# Fitting a minibinder to a carrier domain from Rhodobacterales

The chemical problem at this site is that greasy and polar groups sit side by side. Exposed leucines and valines lie among acidic side chains, small hydroxyl groups and stretches of open backbone, so a binder has to cover the former without stranding the latter. The target is a carrier domain-containing protein from Rhodobacterales, possibly just one domain of it, and the binder is a helical miniprotein of 83 residues. All structures and binding effects here are computed rather than measured, so they may be mistaken.

Target sequence: MTNSIPSALREYARELLDITDLPEDAMFLELGGNSLSAVMLANRLEEDFGIRVCTEDILVSTLPELDEICSGLSPEG

Starting binder: SNAQEALREALRRNMRFPPESAPRRERFLNWLRRLVEKHADVLREVFDLEEVARIIDGAKDDPEAFIDAVFLKDEIVAAIAAQ

Here is the predicted structure of the unmutated complex.
Amino acid sequence: MTNSIPSALREYARELLDITDLPEDAMFLELGGNSLSAVMLANRLEEDFGIRVCTEDILVSTLPELDEICSGLSPEG
Amino acid sequence: SNAQEALREALRRNMRFPPESAPRRERFLNWLRRLVEKHADVLREVFDLEEVARIIDGAKDDPEAFIDAVFLKDEIVAAIAAQ
């Protein structure tokens, strides 16, 4: 269920990367992310929350770093 | 390929290359450099490792070179998995 951005990020990552374990110290690229899944994640965030995260930030960030980036962009804080 | 070019364009359109993300971009490039070093024996059968190093080194401050490094990571991971 995706009623918060951090929960949504983890749900998207599990779905896009077809994995269940999400170590918090791994970059999205280390989790198996690639250019396609990063674009797809960015699109999901825009569709569901109205925020646009640049794809290089998605690729090179850990999930907690993405939590922080998205918090700064969220119109509903 | 046409699919790869479309994806490069999508990546290009969605990149801002902000200075505040530079340390995380450098972390990725260092990680990729270490990954290549770890698997150099396998990778030199498929890749020109000097060219790989040049792509990684150039990607720090150049958006197009960073895109090249992202696609290079995909190819390297695939090559490692194929061994």

Edits are always in the binder. Each mutant is built on, and compared with, the best design so far, which I call the parent.

## Around the target's S35, E56 and E30

Once M15→A and D74→E are introduced, the binder is predicted to become weaker. On helix 4, the longer E74 hydrogen-bonds to the side chain and backbone of target S35, which D74 only grazes. In the loop, however, alanine gives up most of methionine's packing on target E56, and binder N14 loses its backbone hydrogen bond to target T55. Those losses may outweigh the gain.

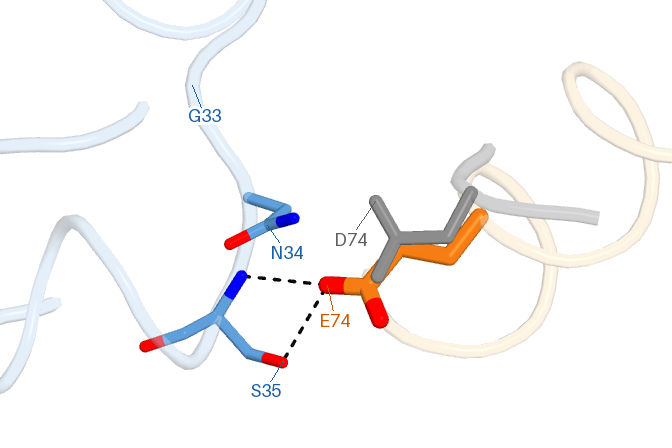
D74→E beside target G33, N34 and S35, with the old side chain in gray, the new one in orange and the target's residues in blue. Here and below, any dashes link polar atoms that lie close in one sampled model; the text follows the consensus of the predictions, so the two can differ.

Carrying L11→T and S21→K, the binder is expected to be much weaker than the parent. L11 on helix 1 lies against target S35 and T55, whereas the shorter, more polar threonine hardly reaches S35. K21 forms a salt bridge with target D57, but binder R24 loses its own, so that pairing merely changes hands.

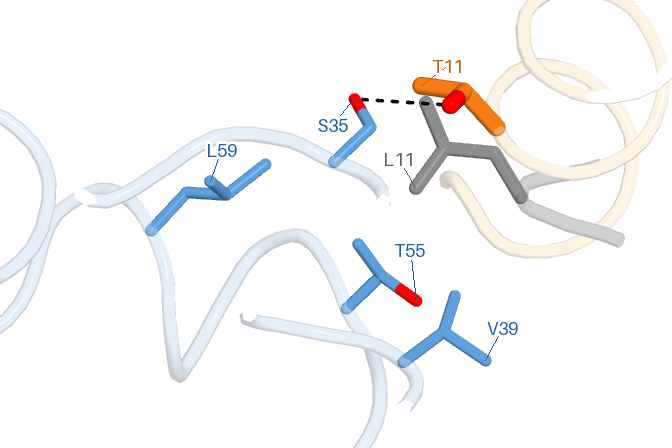
L11→T with target S35, V39, T55 and L59.

Introducing F17→R and W31→Y lowers the predicted affinity. R17 loses the loop's backbone hydrogen bond from this position to target E56. On helix 2, tyrosine still rests on target M27 and E30 but drops the hydrogen bond to E30, which tryptophan can donate from its ring NH. The starting design remains the parent.

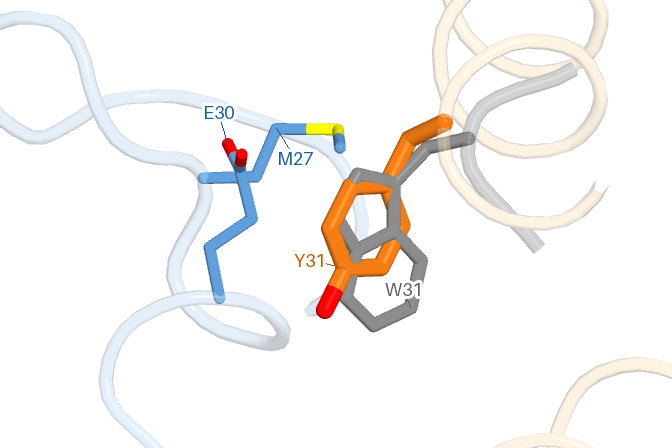
W31→Y against target M27 and E30.

## Helix 4 and positions away from the contact face

With E5→R, A65→T, K73→H and D74→E in place, the modelled binder becomes tighter. R5 and T65 make no lasting contact, and H73 stays on target L29 while giving up lysine's hydrogen bond to the backbone of target G33. E74 again engages target S35, this time with M15 intact. That makes the glutamate a plausible contributor, though no edit is isolated. All four carry forward into the new parent.

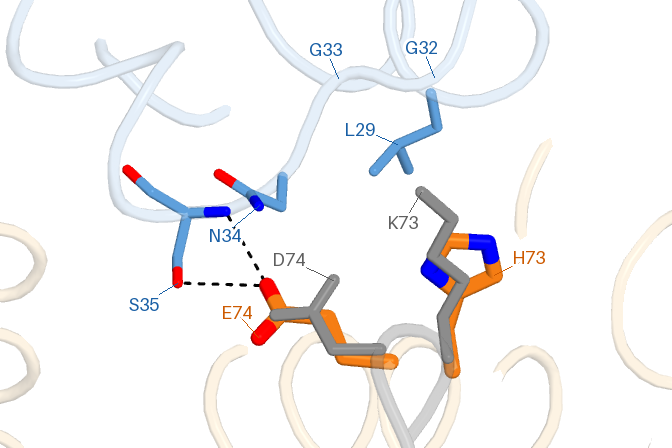
K73→H and D74→E along target L29, G33, N34 and S35.

A binder carrying M15→L, E51→K, H73→K and E74→D is probably far weaker than this parent. L15 still packs on target E56, K51 is off the interface, and K73 trades packing on target L29 for the G33 hydrogen bond. Aspartate, a methylene shorter than glutamate, touches target N34 but loses the bonds to S35, the most visible cost.

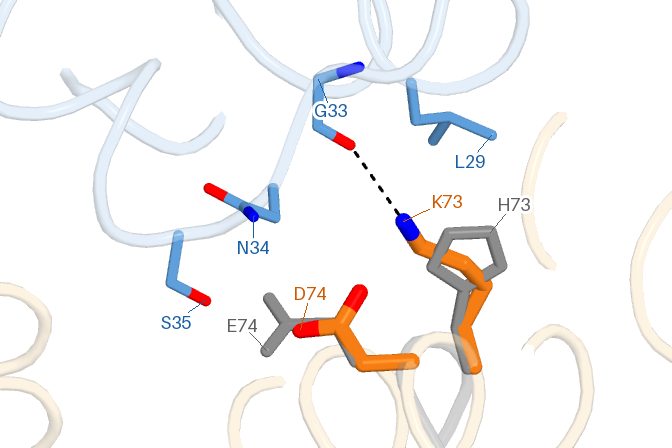
E74→D and H73→K near target L29, G33, N34 and S35.

Introducing R13→A and L29→A into the binder increases its computed affinity. Neither position holds steady contact with the target before or after, so direct contacts don't explain this. Nearby, binder L11 gains a backbone hydrogen bond to target T55, N14 switches its hydrogen bond from target R52 to the backbone of V53, and F17 packs on target E56. Helix 1 may simply seat better. Both alanines are kept, and this mutant becomes the parent.

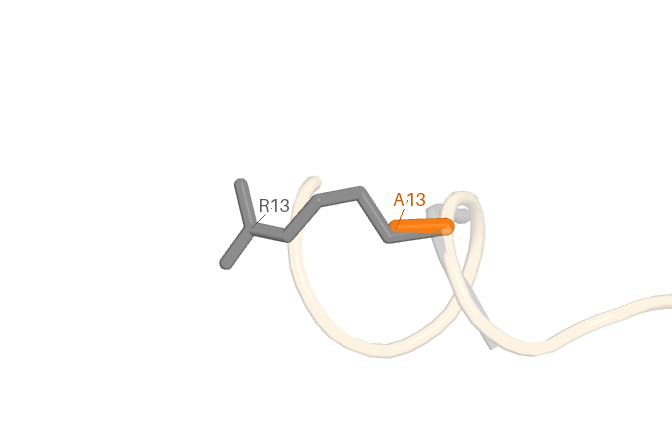
R13→A, with no target residue close enough to be drawn.

## Helix 1 and the loop along the target's R52 to E56

Once N14→S and R24→K are made, predicted binding weakens. The parent's N14 hydrogen-bonds to target V53 and T55 and leans on R52, while serine keeps only T55. On helix 2, lysine preserves the hydrogen bond to target S61 but loses the salt bridge to D57. Arginine's broad guanidinium seems better able to serve both partners.

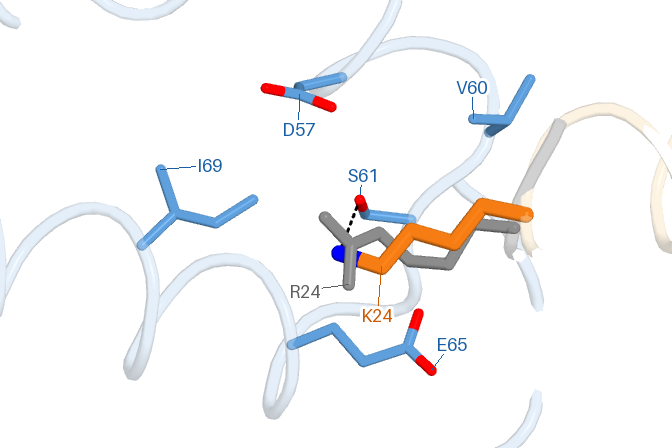
R24→K among target D57, V60, S61 and E65.

Carrying L7→V, L11→I, R24→E and E74→Q, the binder is likely to be far weaker. No reliable binding arrangement emerges, so there are no new contacts to read. Chemically, E24 would put an acid beside target D57 and E65, and β-branched residues would reshape the leucine surface facing target S35. Either could hurt.

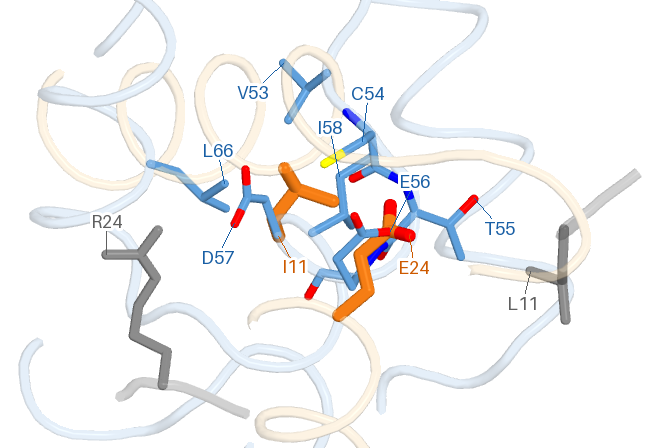
L11→I and R24→E, with the mutant laid onto the parent's pose beside target residues including T55, E56 and D57.

Introducing L11→Y and M15→F reduces the expected affinity. Tyrosine keeps leucine's contacts and extends to target L59, while F15 lies on target E56 instead of T55. Yet binder N14 loses its hold on target R52 and V53. The rings may nudge the end of helix 1 out of place, so touching more surface need not help.

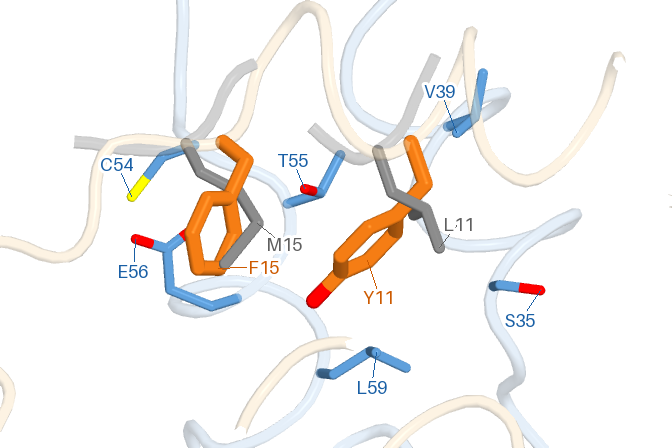
L11→Y and M15→F with target S35, V39, T55, E56 and L59.

After F17→Y and F71→N, the binder is modelled as much weaker. Y17 packs on target E56 but no longer makes the backbone hydrogen bond, and position 71 only brushes target S35 either way. Binder L7 and L11 both come away from S35. Replacing a large hydrophobic residue with asparagine could disturb the binder's own packing, though that is an inference.

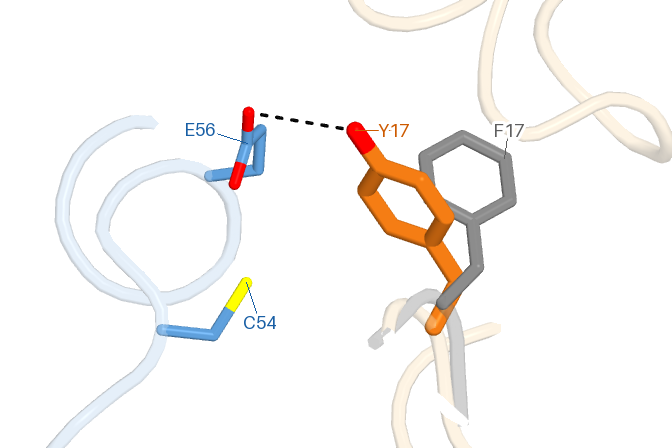
F17→Y next to target C54 and E56.

With N14→Q and M15→F, the binder is probably weaker than the parent. Glutamine retains a backbone hydrogen bond to target T55 but packs on V39, abandoning R52 and V53. F15 spreads over target T55, E56 and L59, while binder L7 loses its packing. Since serine also misses V53, asparagine's length appears well matched to this spot.

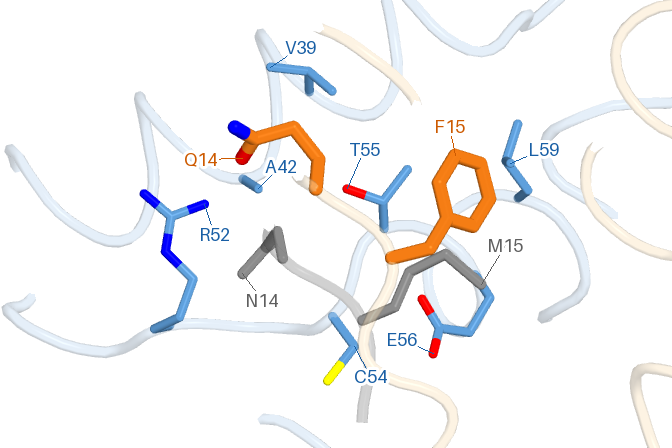
N14→Q and M15→F with target V39, R52, T55, E56 and L59.

## The target's L29 to S35 stretch and its E65

Introducing A3→E and H73→K leaves the predicted affinity about the same. Position 3 stays clear of the target. K73 packs on target L29 as histidine does, and adds hydrogen bonds to the backbone of L29 and G33 with no evident benefit. The parent is retained. This tolerance suggests that the lysine was not the main trouble in the earlier mutant containing H73→K and E74→D.

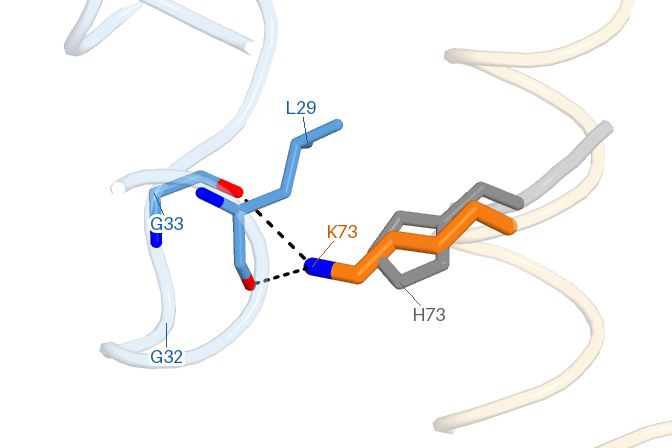
H73→K beside target L29, G32 and G33.

Once R25→Q and E74→Y are introduced, the binder is predicted to become far weaker. Q25 largely loses arginine's packing on target E56 and removes a positive charge near that acid. Y74 reaches the backbone of target G33 but forfeits the bonds to S35. A carboxylate can accept hydrogen bonds from both a hydroxyl and a backbone NH, which a bulky phenol imitates poorly.

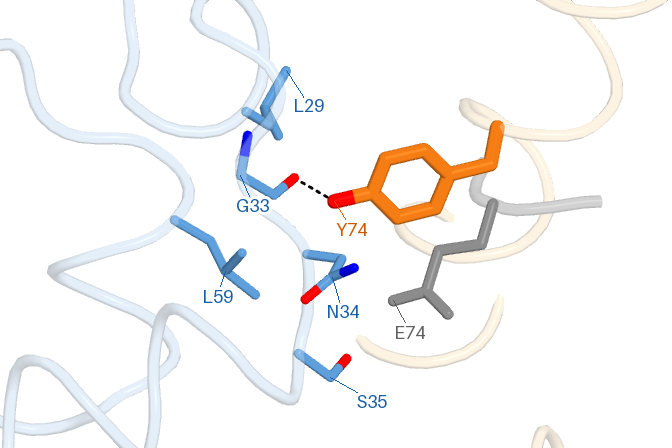
E74→Y with target L29, G33, N34, S35 and L59.

Carrying F17→H and R27→A, the binder is expected to be much weaker than the parent. Histidine scarcely meets target E56. Alanine removes both the salt bridge from helix 2 to target E65 and the hydrogen bond to the backbone of target V60. Binder N14 also slips off target R52 and V53, so the damage is spread out.

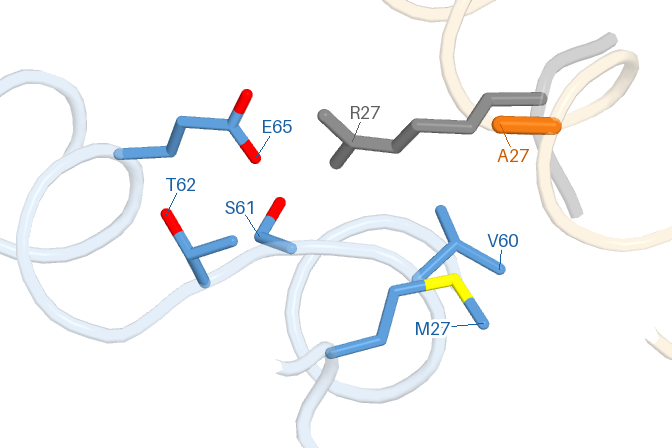
R27→A facing target M27, V60, S61 and E65.

## Around the target's E56, D57 and V60

Introducing M15→L, F17→Y, F66→Y and V70→A sharply lowers the computed affinity. The placement of this mutant is too uncertain for its contacts to be trusted. In the parent, F66 and V70 cover target L59, with F66 also on V60. Adding a hydroxyl to one and shrinking the other plausibly spoils that hydrophobic fit, but the loop edits could contribute too.

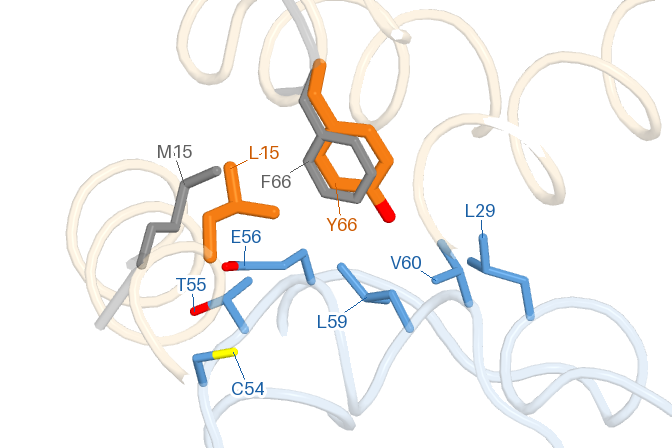
F66→Y and M15→L, with the mutant laid onto the parent's pose near target T55, E56, L59 and V60.

With F17→L and E74→K, predicted binding becomes much weaker. The binder shifts on the target: K74 leaves N34 and S35 for a salt bridge with E56, and L17 moves from E56 to D57. Binder L7 and L11 lose their packing on target S35. The new salt bridge seems poor compensation for the original fit.

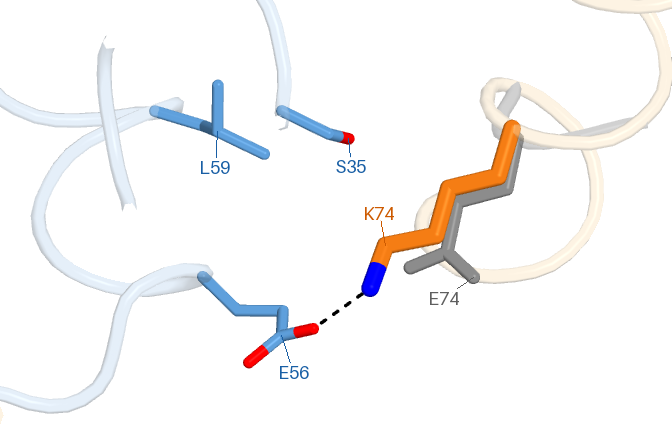
E74→K with target S35, E56 and L59, showing the parent laid onto the new pose.

A binder carrying L7→I and R24→H is probably weaker than the parent. Isoleucine keeps the packing on target S35 and L36. Histidine, shorter than arginine and mostly neutral, touches target E65 but loses the D57 salt bridge and the S61 hydrogen bond. That makes position 24 the likelier cause.

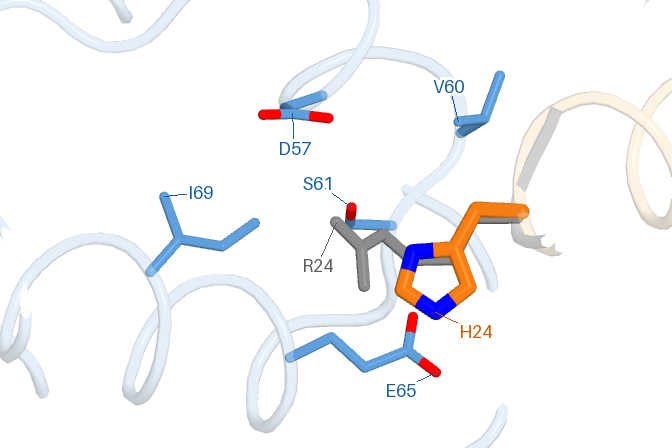
R24→H among target D57, V60, S61 and E65.

Introducing A10→T, R24→N, W31→Y and E74→D greatly decreases the modelled affinity. T10 gains packing on target V39, but N24 only rests on V60, without arginine's bonds to D57 and S61. Y31 again misses the hydrogen bond to target E30, and D74 falls short of S35. Polar anchors disappear on both helix 2 and helix 4.

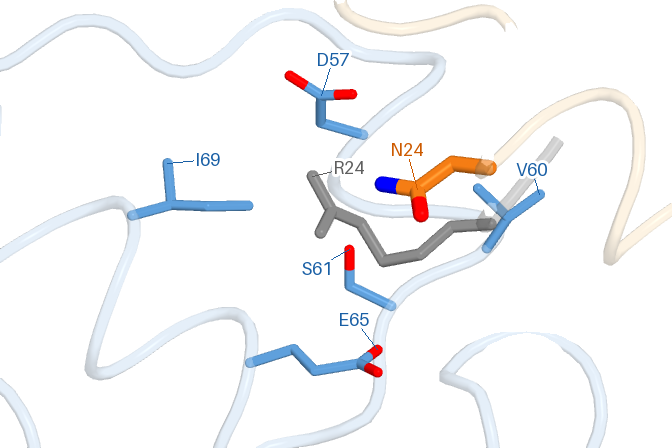
R24→N with target D57, V60, S61 and E65.

## What this target wants

The best design overall carries E5→R, R13→A, L29→A, A65→T, K73→H and D74→E. It is predicted to bind far better than the start, with a confidently modelled interface.

Final binder: SNAQRALREALRANMRFPPESAPRRERFANWLRRLVEKHADVLREVFDLEEVARIIDGAKDDPETFIDAVFLHEEIVAAIAAQ

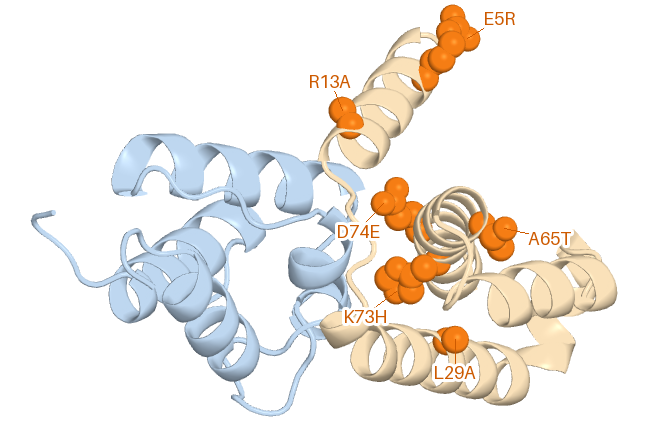
The whole final complex, with the target in pale blue, the binder in pale orange and the side chains that differ from the start as orange spheres.

Every mutant combines edits, so these preferences are inferred from patterns. For packing, the predictions favor binder L7 and L11 over the target's S35, L36 and V39, and F28, F66 and V70 over its L29, L59 and V60. They favor N14, a flexible M15 and F17 along the target's R52 to E56, where backbone hydrogen bonds help hold helix 1 and the loop.

For polar anchors, they favor reach as well as charge: binder R24 for target D57 and S61, R27 for target E65, W31 for target E30, and E74 for target S35. Position 73 appears to accept histidine or lysine, and alanines at binder positions 13 and 29 may help indirectly.

The predictions argue against replacing those anchors with shorter residues, reversing their charges, or crowding positions 11 and 15 with aromatic rings. A new contact is unlikely to pay here if it displaces the hydrogen bonds already holding the binder in place.